# Designing a minibinder for RNA polymerase subunit omega

Our target is DNA-directed RNA polymerase subunit omega from an Omnitrophica bacterium.

Target sequence: MIEVPMEDLLKKTGSIFKLVNLAAKRTKDLNEGFKPRLATSGNKKNAAIALQEISEGKIKFKIDNTHI

Starting binder: MDDYVDKIIKVLEPVIKKVKKKKDKKDKVKELQKLIEIAKKLFRKFEKGKKSDKDDDDDYWDILIVIILIIKRYIKYEKSQ

Computed backbone of the complex, before any changes:
Amino acid sequence: MIEVPMEDLLKKTGSIFKLVNLAAKRTKDLNEGFKPRLATSGNKKNAAIALQEISEGKIKFKIDNTHI
Amino acid sequence: MDDYVDKIIKVLEPVIKKVKKKKDKKDKVKELQKLIEIAKKLFRKFEKGKKSDKDDDDDYWDILIVIILIIKRYIKYEKSQ
Repeated sequence: MIEVPMEDLLKKTGSIFKLVNLAAKRTKDLNEGFKPRLATSGNKKNAAIALQEISEGKIKFKIDNTHI
Repeated sequence: MDDYVDKIIKVLEPVIKKVKKKKDKKDKVKELQKLIEIAKKLFRKFEKGKKSDKDDDDDYWDILIVIILIIKRYIKYEKSQ
């Protein structure tokens, strides 16, 4: 498993709560067959892919009532 | 579609909110250890209730695993500070 620094994950999400929420929802999306946003993710577990995406800024926590 | 993810988060949310309110590192670690115990209990109850053959079971397990992993890493991070 690729080790992603916890500091980077917290900086990208702003809180442990947002990190847990985003990672759980992204892992679910990957399990459903959504494509990873990583070029070299073909043999990684979906949870590891989700954490890597968050650390690289590929997936962001968004709450925007104007989209709803 | 996302009901079980939201249900898991709702169970964990009160403890997560307590972590955000704690200023003392030792208090934060104590609350995070409670999160791990809650997640382990959910994991154990799901294993005992495996009379259902729904495919959604695999997603439930993966989501619990990623939550436990994040919490364990956060505890290690807090101890190293």

Every structure and binding effect here is computed rather than measured, and could be mistaken.

## 1. Ile16 to Pro, Arg73 to Lys

We begin with binder Ile16, which rests on target Phe17, and binder Arg73, which hydrogen-bonds to the backbone of target Val4. We predict these substitutions to be affinity-reducing, so the parent, our best design so far, stays.

Lys73 keeps the hydrogen bond and adds target Ile2. Pro16 makes no steady contact, and binder Ile9 and Glu13 also leave Phe17. Proline probably disturbs the first helix.

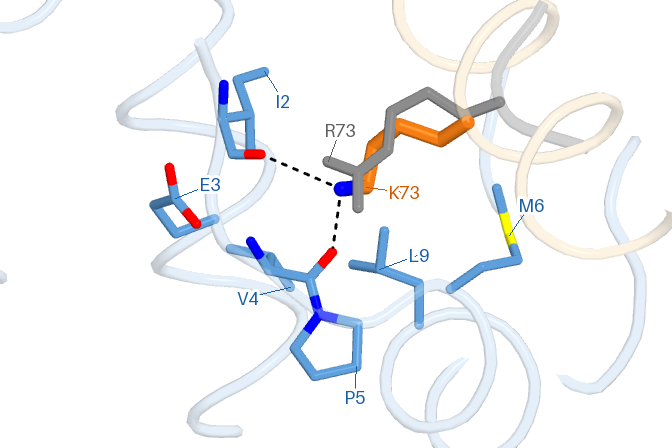
Arg73 to Lys near target Ile2 and Val4, with the old side chain gray, the new one orange and the target blue. In every panel, a dashed line is a polar contact in that particular model; only those that persist from model to model count as bonds in the text.

## 2. Val5 to Gln, Val66 to Ala

Val5 lies against the target's Lys25 and Lys28, and Val66 against its Ala47. The pair greatly weakens predicted binding, and no reliable complex emerges. Both substitutions give up nonpolar surface, so either could be responsible.

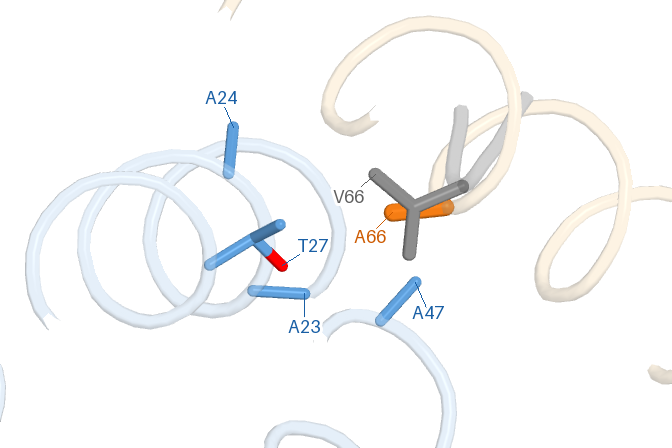
Val66 to Ala beside target Thr27 and Ala47.

## 3. Ile70 to Gln, Tyr74 to Phe

Ile70 sits among target Leu19, Val20 and Leu51, while Tyr74 covers target Met6, Leu10 and Ile16. This variant is expected to bind far less tightly than the parent, and its placement is uncertain. I suspect the glutamine, whose amide would find few partners among those hydrocarbon side chains.

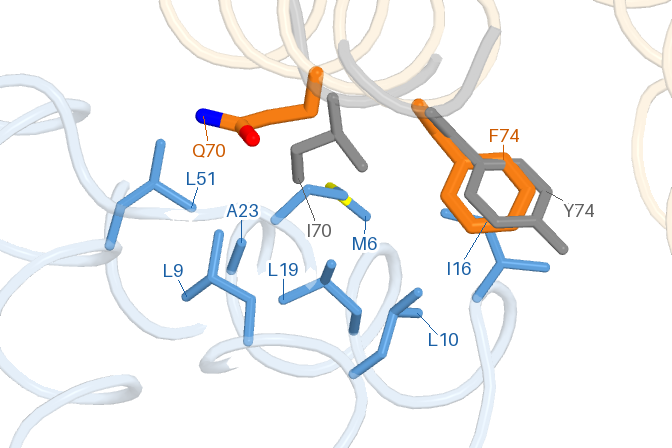
Ile70 to Gln and Tyr74 to Phe, laid onto the parent's pose near target Met6, Leu19 and Leu51.

## 4. Arg73 to Val, Tyr74 to Leu

Now take Arg73, bonded to the target's Val4 backbone, together with Tyr74, on its Met6, Leu10 and Ile16. Here the prediction is much looser binding, with no trustworthy arrangement. Leucine lacks the ring's broad face, and valine is a poor helix former; both may matter.

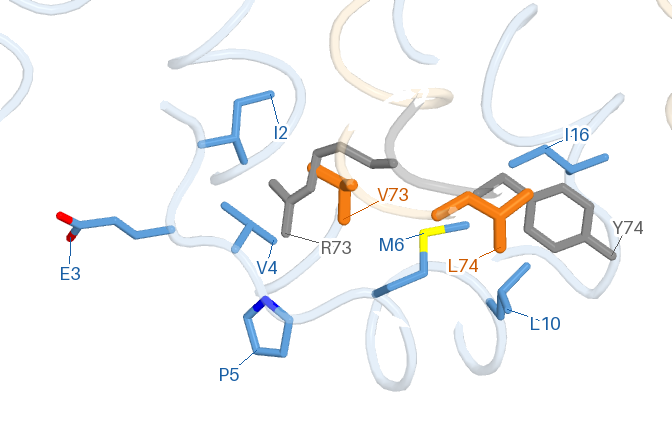
Arg73 to Val and Tyr74 to Leu near target Val4, Met6 and Leu10.

## 5. Ile9 to Tyr, Asp59 to Ser

Ile9 touches target Phe17 and Asn21. Asp59 hydrogen-bonds to target Asn31, close to the like-charged Glu32. If we make these substitutions, the parent is predicted to remain the better binder.

We get no dependable contacts to inspect. Tyrosine may be too bulky, or serine too short to reach Asn31.

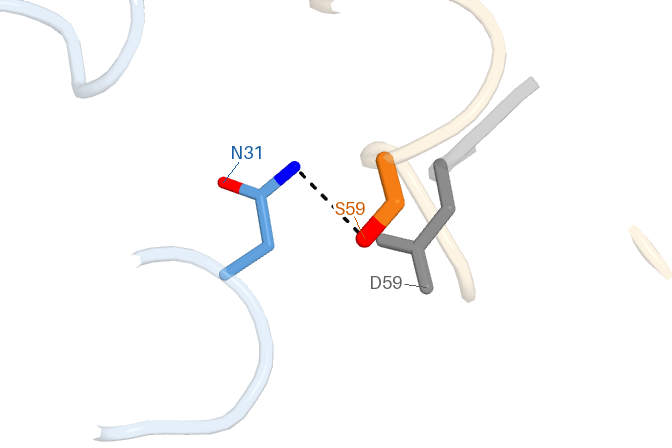
Asp59 to Ser beside target Asn31.

## 6. Ile16 to Val, Tyr74 to Glu

The binder's Ile16 meets target Phe17, and its Tyr74 meets target Met6, Leu10 and Ile16. This combination comes out as strongly affinity-reducing in the prediction, without a settled binding mode. Burying a carboxylate on that nonpolar patch is probably costly, though valine also offers Phe17 less surface.

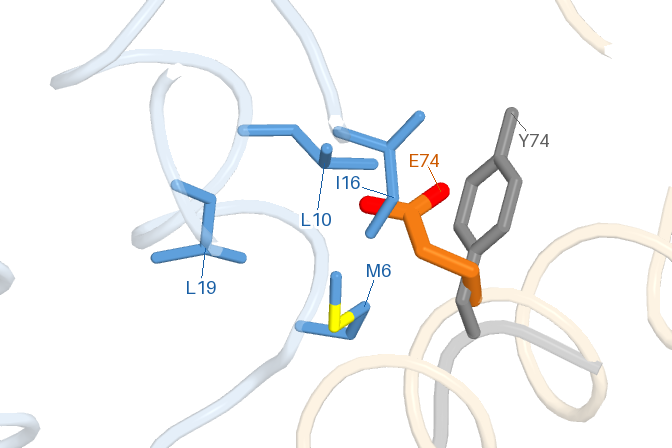
Tyr74 to Glu, overlaid on the parent's pose near target Met6, Leu10 and Ile16.

## 7. Ile16 to Leu, Tyr77 to Met

Again we vary Ile16, on target Phe17, this time with Tyr77, which spans target Met6, Glu7 and Leu10. Together they weaken modelled binding.

Leu16 keeps Phe17 and adds the target's Ile16, while Met77 loses Glu7. Perhaps a flexible chain covers this site less well than a ring.

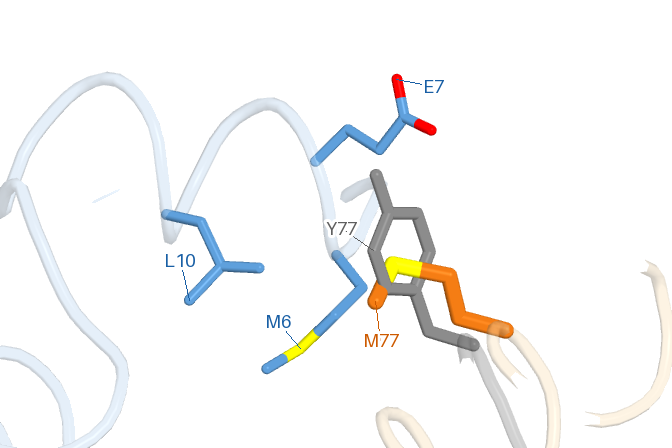
Tyr77 to Met beside target Met6, Glu7 and Leu10.

## 8. Ile63 to Phe, Tyr77 to Arg

Ile63 leans on target Lys28, and Tyr77 on target Met6, Glu7 and Leu10. The variant is predicted to bind much less tightly than the parent and cannot be placed with confidence. Arginine could in principle pair with Glu7, but it brings charge to two nonpolar neighbours. Phenylalanine may also fit poorly.

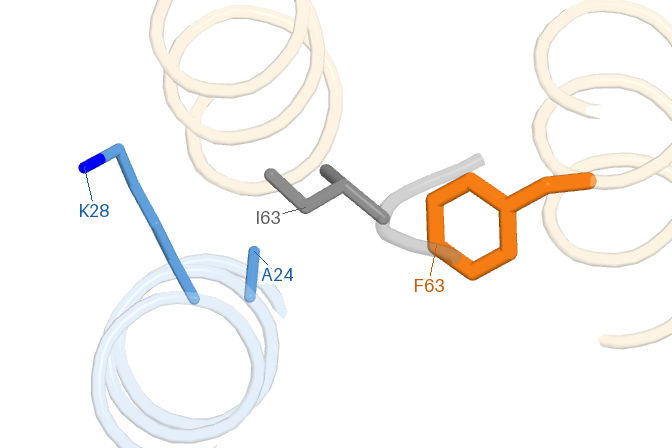
Ile63 to Phe, superimposed on the parent's pose near target Ala24 and Lys28.

## 9. Ile63 to Tyr, Leu69 to Ile

We return to Ile63, against target Lys28, and add Leu69, which only grazes target Met1. For this pair, we expect far looser binding, and the docking is unresolved. A second ring at 63 suggests a shape mismatch, although neither has been tested alone.

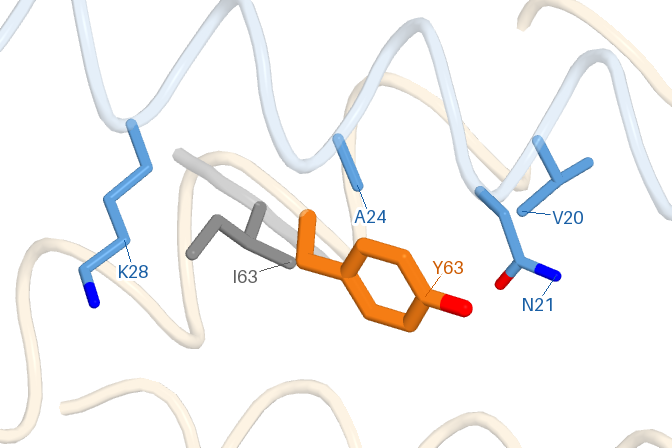
Ile63 to Tyr near target Ala24 and Lys28.

## 10. Asp62 to Gly, Ile67 to Gln

Asp62 hydrogen-bonds to target Asn31, and Ile67 contacts target Val20. With these substitutions, the parent is the better predicted binder by a wide margin.

No convincing complex forms. Glycine removes the hydrogen-bonding group and may loosen the helix, while glutamine puts a polar group against valine.

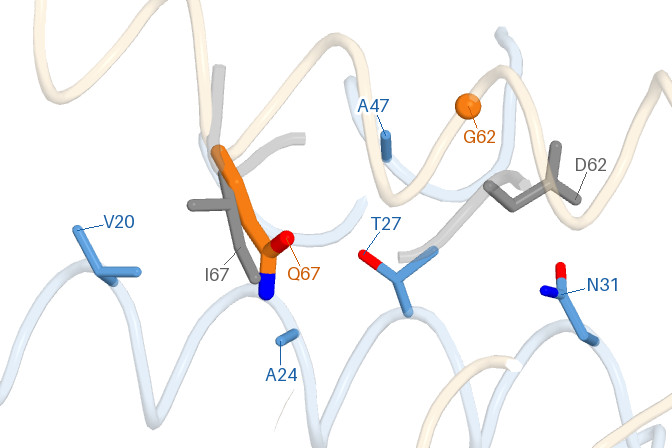
Asp62 to Gly and Ile67 to Gln near target Val20 and Asn31.

## 11. Val66 to Phe, Tyr77 to Val

Val66 faces target Ala47, and Tyr77 lies over target Met6, Glu7 and Leu10. The computed effect is sharply affinity-reducing, and the binder's position is in doubt. Phenylalanine may crowd Ala47, while valine probably covers too little at 77.

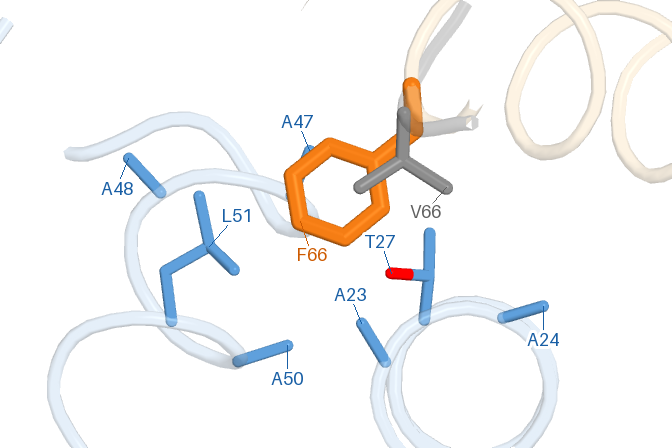
Val66 to Phe, laid onto the parent's pose near target Ala23, Ala47 and Leu51.

## 12. Tyr4 to Gln, Glu47 to Val

Tyr4 rests on target Lys28, while binder Glu47, in the second helix, has no steady target contact. These substitutions have essentially no effect on predicted binding, so we keep the parent.

Gln4 just brushes Lys28, and Val47 stays out of contact. The ring at 4 appears dispensable.

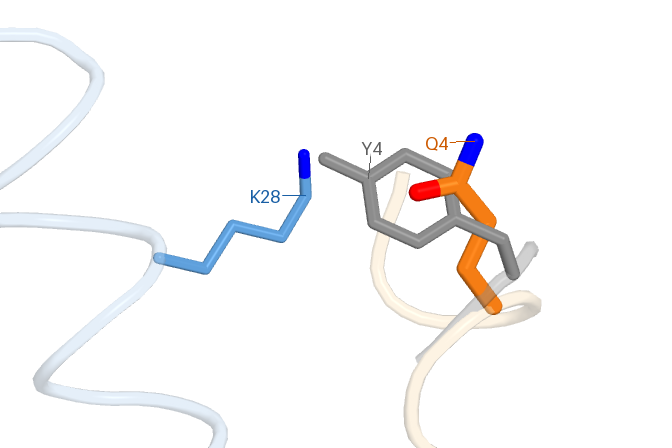
Tyr4 to Gln beside target Lys28.

## 13. Ile70 to Val, Tyr74 to Phe

Recall that Ile70 touches target Leu19, Val20 and Leu51, and Tyr74 target Met6, Leu10 and Ile16. This variant is modelled to bind about as tightly as the parent, which stays.

Val70 loses only Leu51, and Phe74 keeps all its partners, so the hydroxyl seems unnecessary. Compare step 3, which also had Phe74: the difference there is Gln70, so this site apparently needs a nonpolar residue.

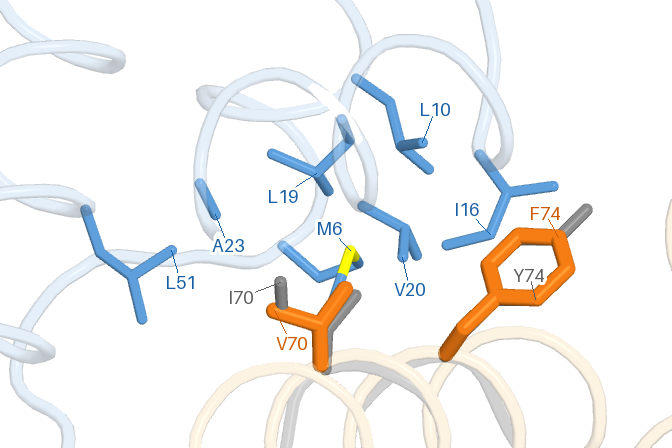
Ile70 to Val and Tyr74 to Phe near target Met6, Leu10, Leu19 and Val20.

## 14. Ile63 to Leu, Arg73 to Val

Ile63 contacts target Lys28, and Arg73 the target's Val4 backbone. Here we predict much looser binding, with no credible pose to explain it. Valine at 73 is shared with step 4, but even leucine's different branching at 63 could contribute.

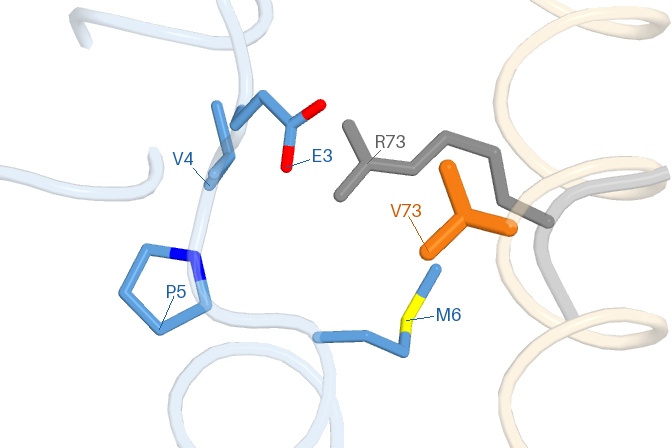
Arg73 to Val near target Val4 and Pro5.

## 15. Asp59 to Asn, Arg73 to Ser

Asp59 bonds to target Asn31 near the negative Glu32, and Arg73 bonds to the target's Val4 backbone. If we make both substitutions, the parent is predicted to be outperformed, so this variant becomes our new parent.

Asn59 keeps the hydrogen bond and also nestles against Asn31. Ser73 gives up the backbone bond and touches target Ile2. Relief of charge repulsion is a plausible reason, though we cannot divide the credit.

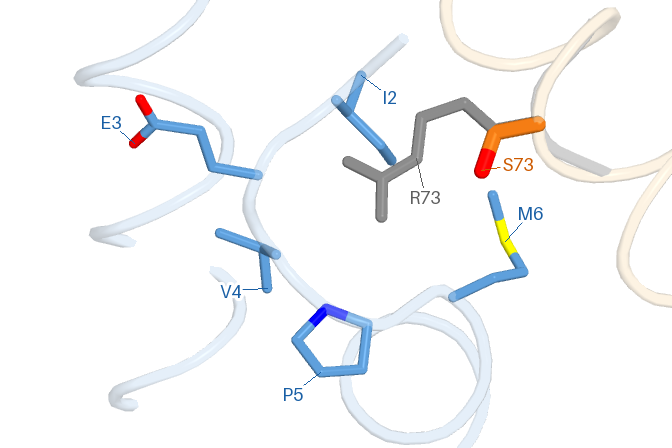
Arg73 to Ser near target Ile2 and Val4.

## 16. Ile16 to Phe, Asp62 to Glu

In this parent, binder Ile16 touches target Phe17, and Asp62 both hydrogen-bonds to and rests on target Asn31. The pair is predicted to be strongly affinity-enhancing, and we carry both substitutions forward.

Phe16 covers the target's Ile16, Phe17 and Val20. Glu62 keeps the Asn31 bond, lies against target Thr27 and Ala47, and hydrogen-bonds to the Ala47 backbone. Binder Glu13, Lys17 and Lys20 pick up target Ile68, although Ile9 leaves target Val20 and Val66 leaves target Leu51.

Notice that each new side chain keeps its character but reaches further. Both probably help, though neither is isolated.

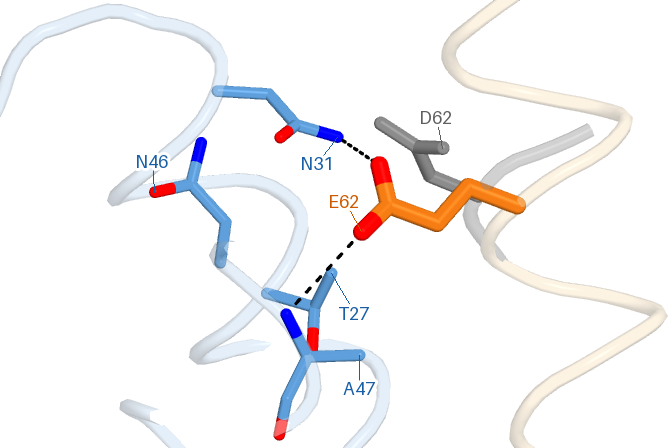
Asp62 to Glu among target Thr27, Asn31 and Ala47.

## 17. Leu69 to Phe, Ser73 to Trp

Leu69 and Ser73 now both sit against target Ile2. These substitutions weaken predicted binding, and the parent stays.

Phe69 holds Ile2, and Trp73 spreads over target Ile2, Val4, Pro5, Met6 and Leu9. But binder Glu62 loses its Ala47 backbone bond, and Ile70 loses Ile2. The added bulk may shift the helix, costing more than it gains.

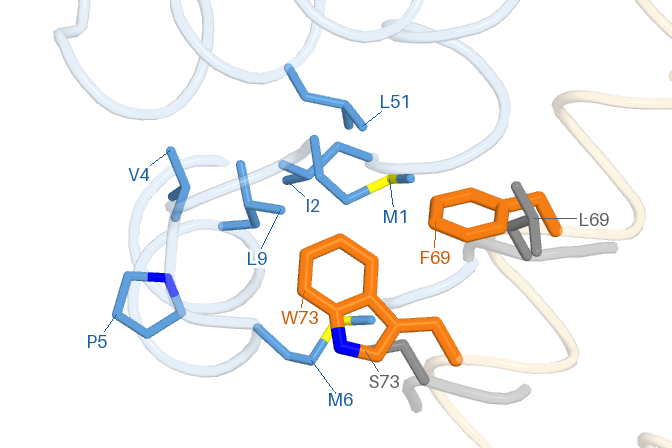
Leu69 to Phe and Ser73 to Trp near target Ile2, Val4 and Met6.

## 18. Met1 to Gln, Ile67 to Pro

Binder Met1 has no steady partner, while Ile67 meets target Val20 and Ala24. We expect this variant to bind far less tightly than the parent, which we retain.

Gln1 skims target Lys28, and Pro67 keeps only Val20. Some contacts appear at target Val20 and Asn31, but those with Ile68 vanish. Proline probably distorts the third helix.

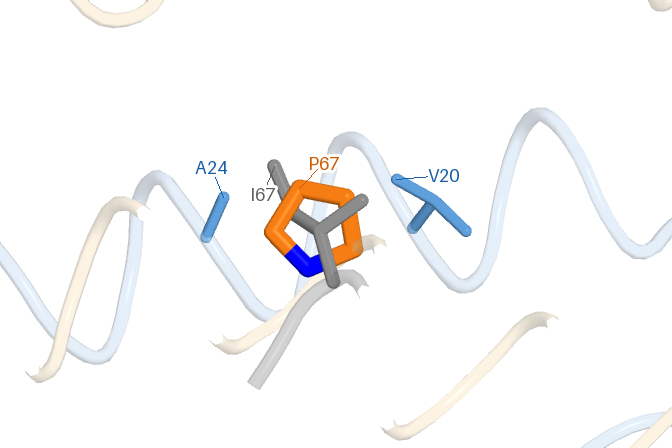
Ile67 to Pro beside target Val20 and Ala24.

## 19. Ile9 to Thr, Asn59 to Leu

Ile9 lies on target Phe17 and Asn21, and Asn59 hydrogen-bonds to target Asn31. For this pair, modelled binding is much looser, so the parent stands.

Thr9 keeps its partners, while Leu59 touches target Lys28 and Asn31 without the hydrogen bond. Despite gains elsewhere, binder Tyr4 leaves Lys28, and Glu13 and Lys17 leave target Ile68. The lost bond and threonine's polarity may both contribute.

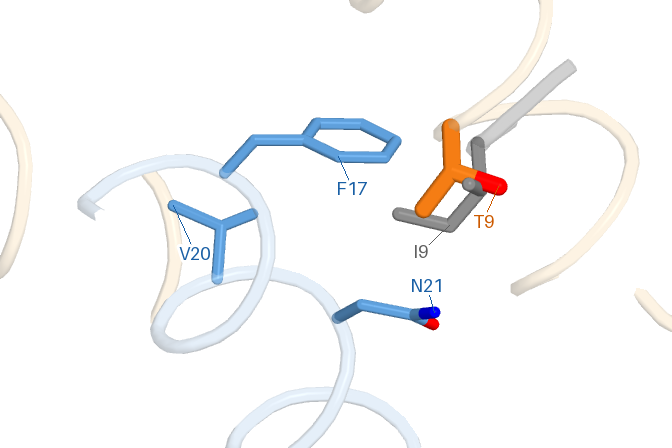
Ile9 to Thr near target Phe17 and Asn21.

## What this target wants

Our best design comes from step 16 and carries Phe16, Asn59, Glu62 and Ser73. It is predicted to bind far better than the start, with a confidently modelled interface.

Final binder: MDDYVDKIIKVLEPVFKKVKKKKDKKDKVKELQKLIEIAKKLFRKFEKGKKSDKDDDDNYWEILIVIILIIKSYIKYEKSQ

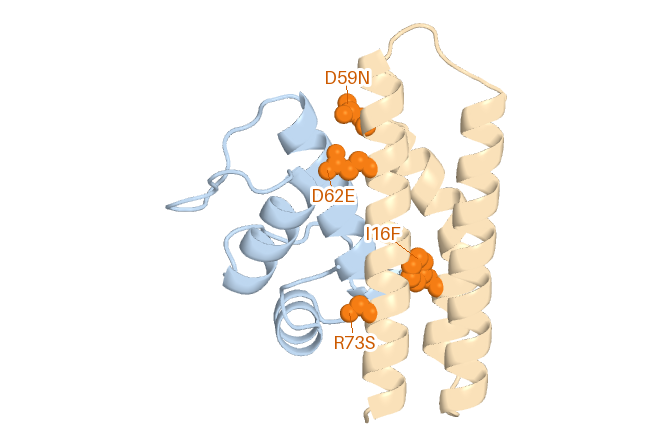
The final complex, with the target pale blue, the binder pale orange and the side chains that differ from the start as orange spheres.

The predictions favor a nonpolar face on the binder's third helix. That means Ile63, Val66 and Ile67 along the target's Val20, Ala24, Lys28 and Ala47, and isoleucine or valine at 70 against its Leu19 and Val20. They favor aromatic rings over target Met6 and Leu10, with tyrosine or phenylalanine at 74 and tyrosine at 77. On the first helix, they favor Ile9 and Phe16 around target Phe17, with Val5 against target Lys25 and Lys28.

At target Asn31, the preferred partners are hydrogen bonders: a neutral Asn59, and a Glu62 long enough to reach the Ala47 backbone. A small serine suffices at 73.

They disfavor proline within the helices, polar or charged groups on the nonpolar face, and extra bulk at 63, 66 or 73. Because the substitutions came in pairs, most of these preferences remain inferences.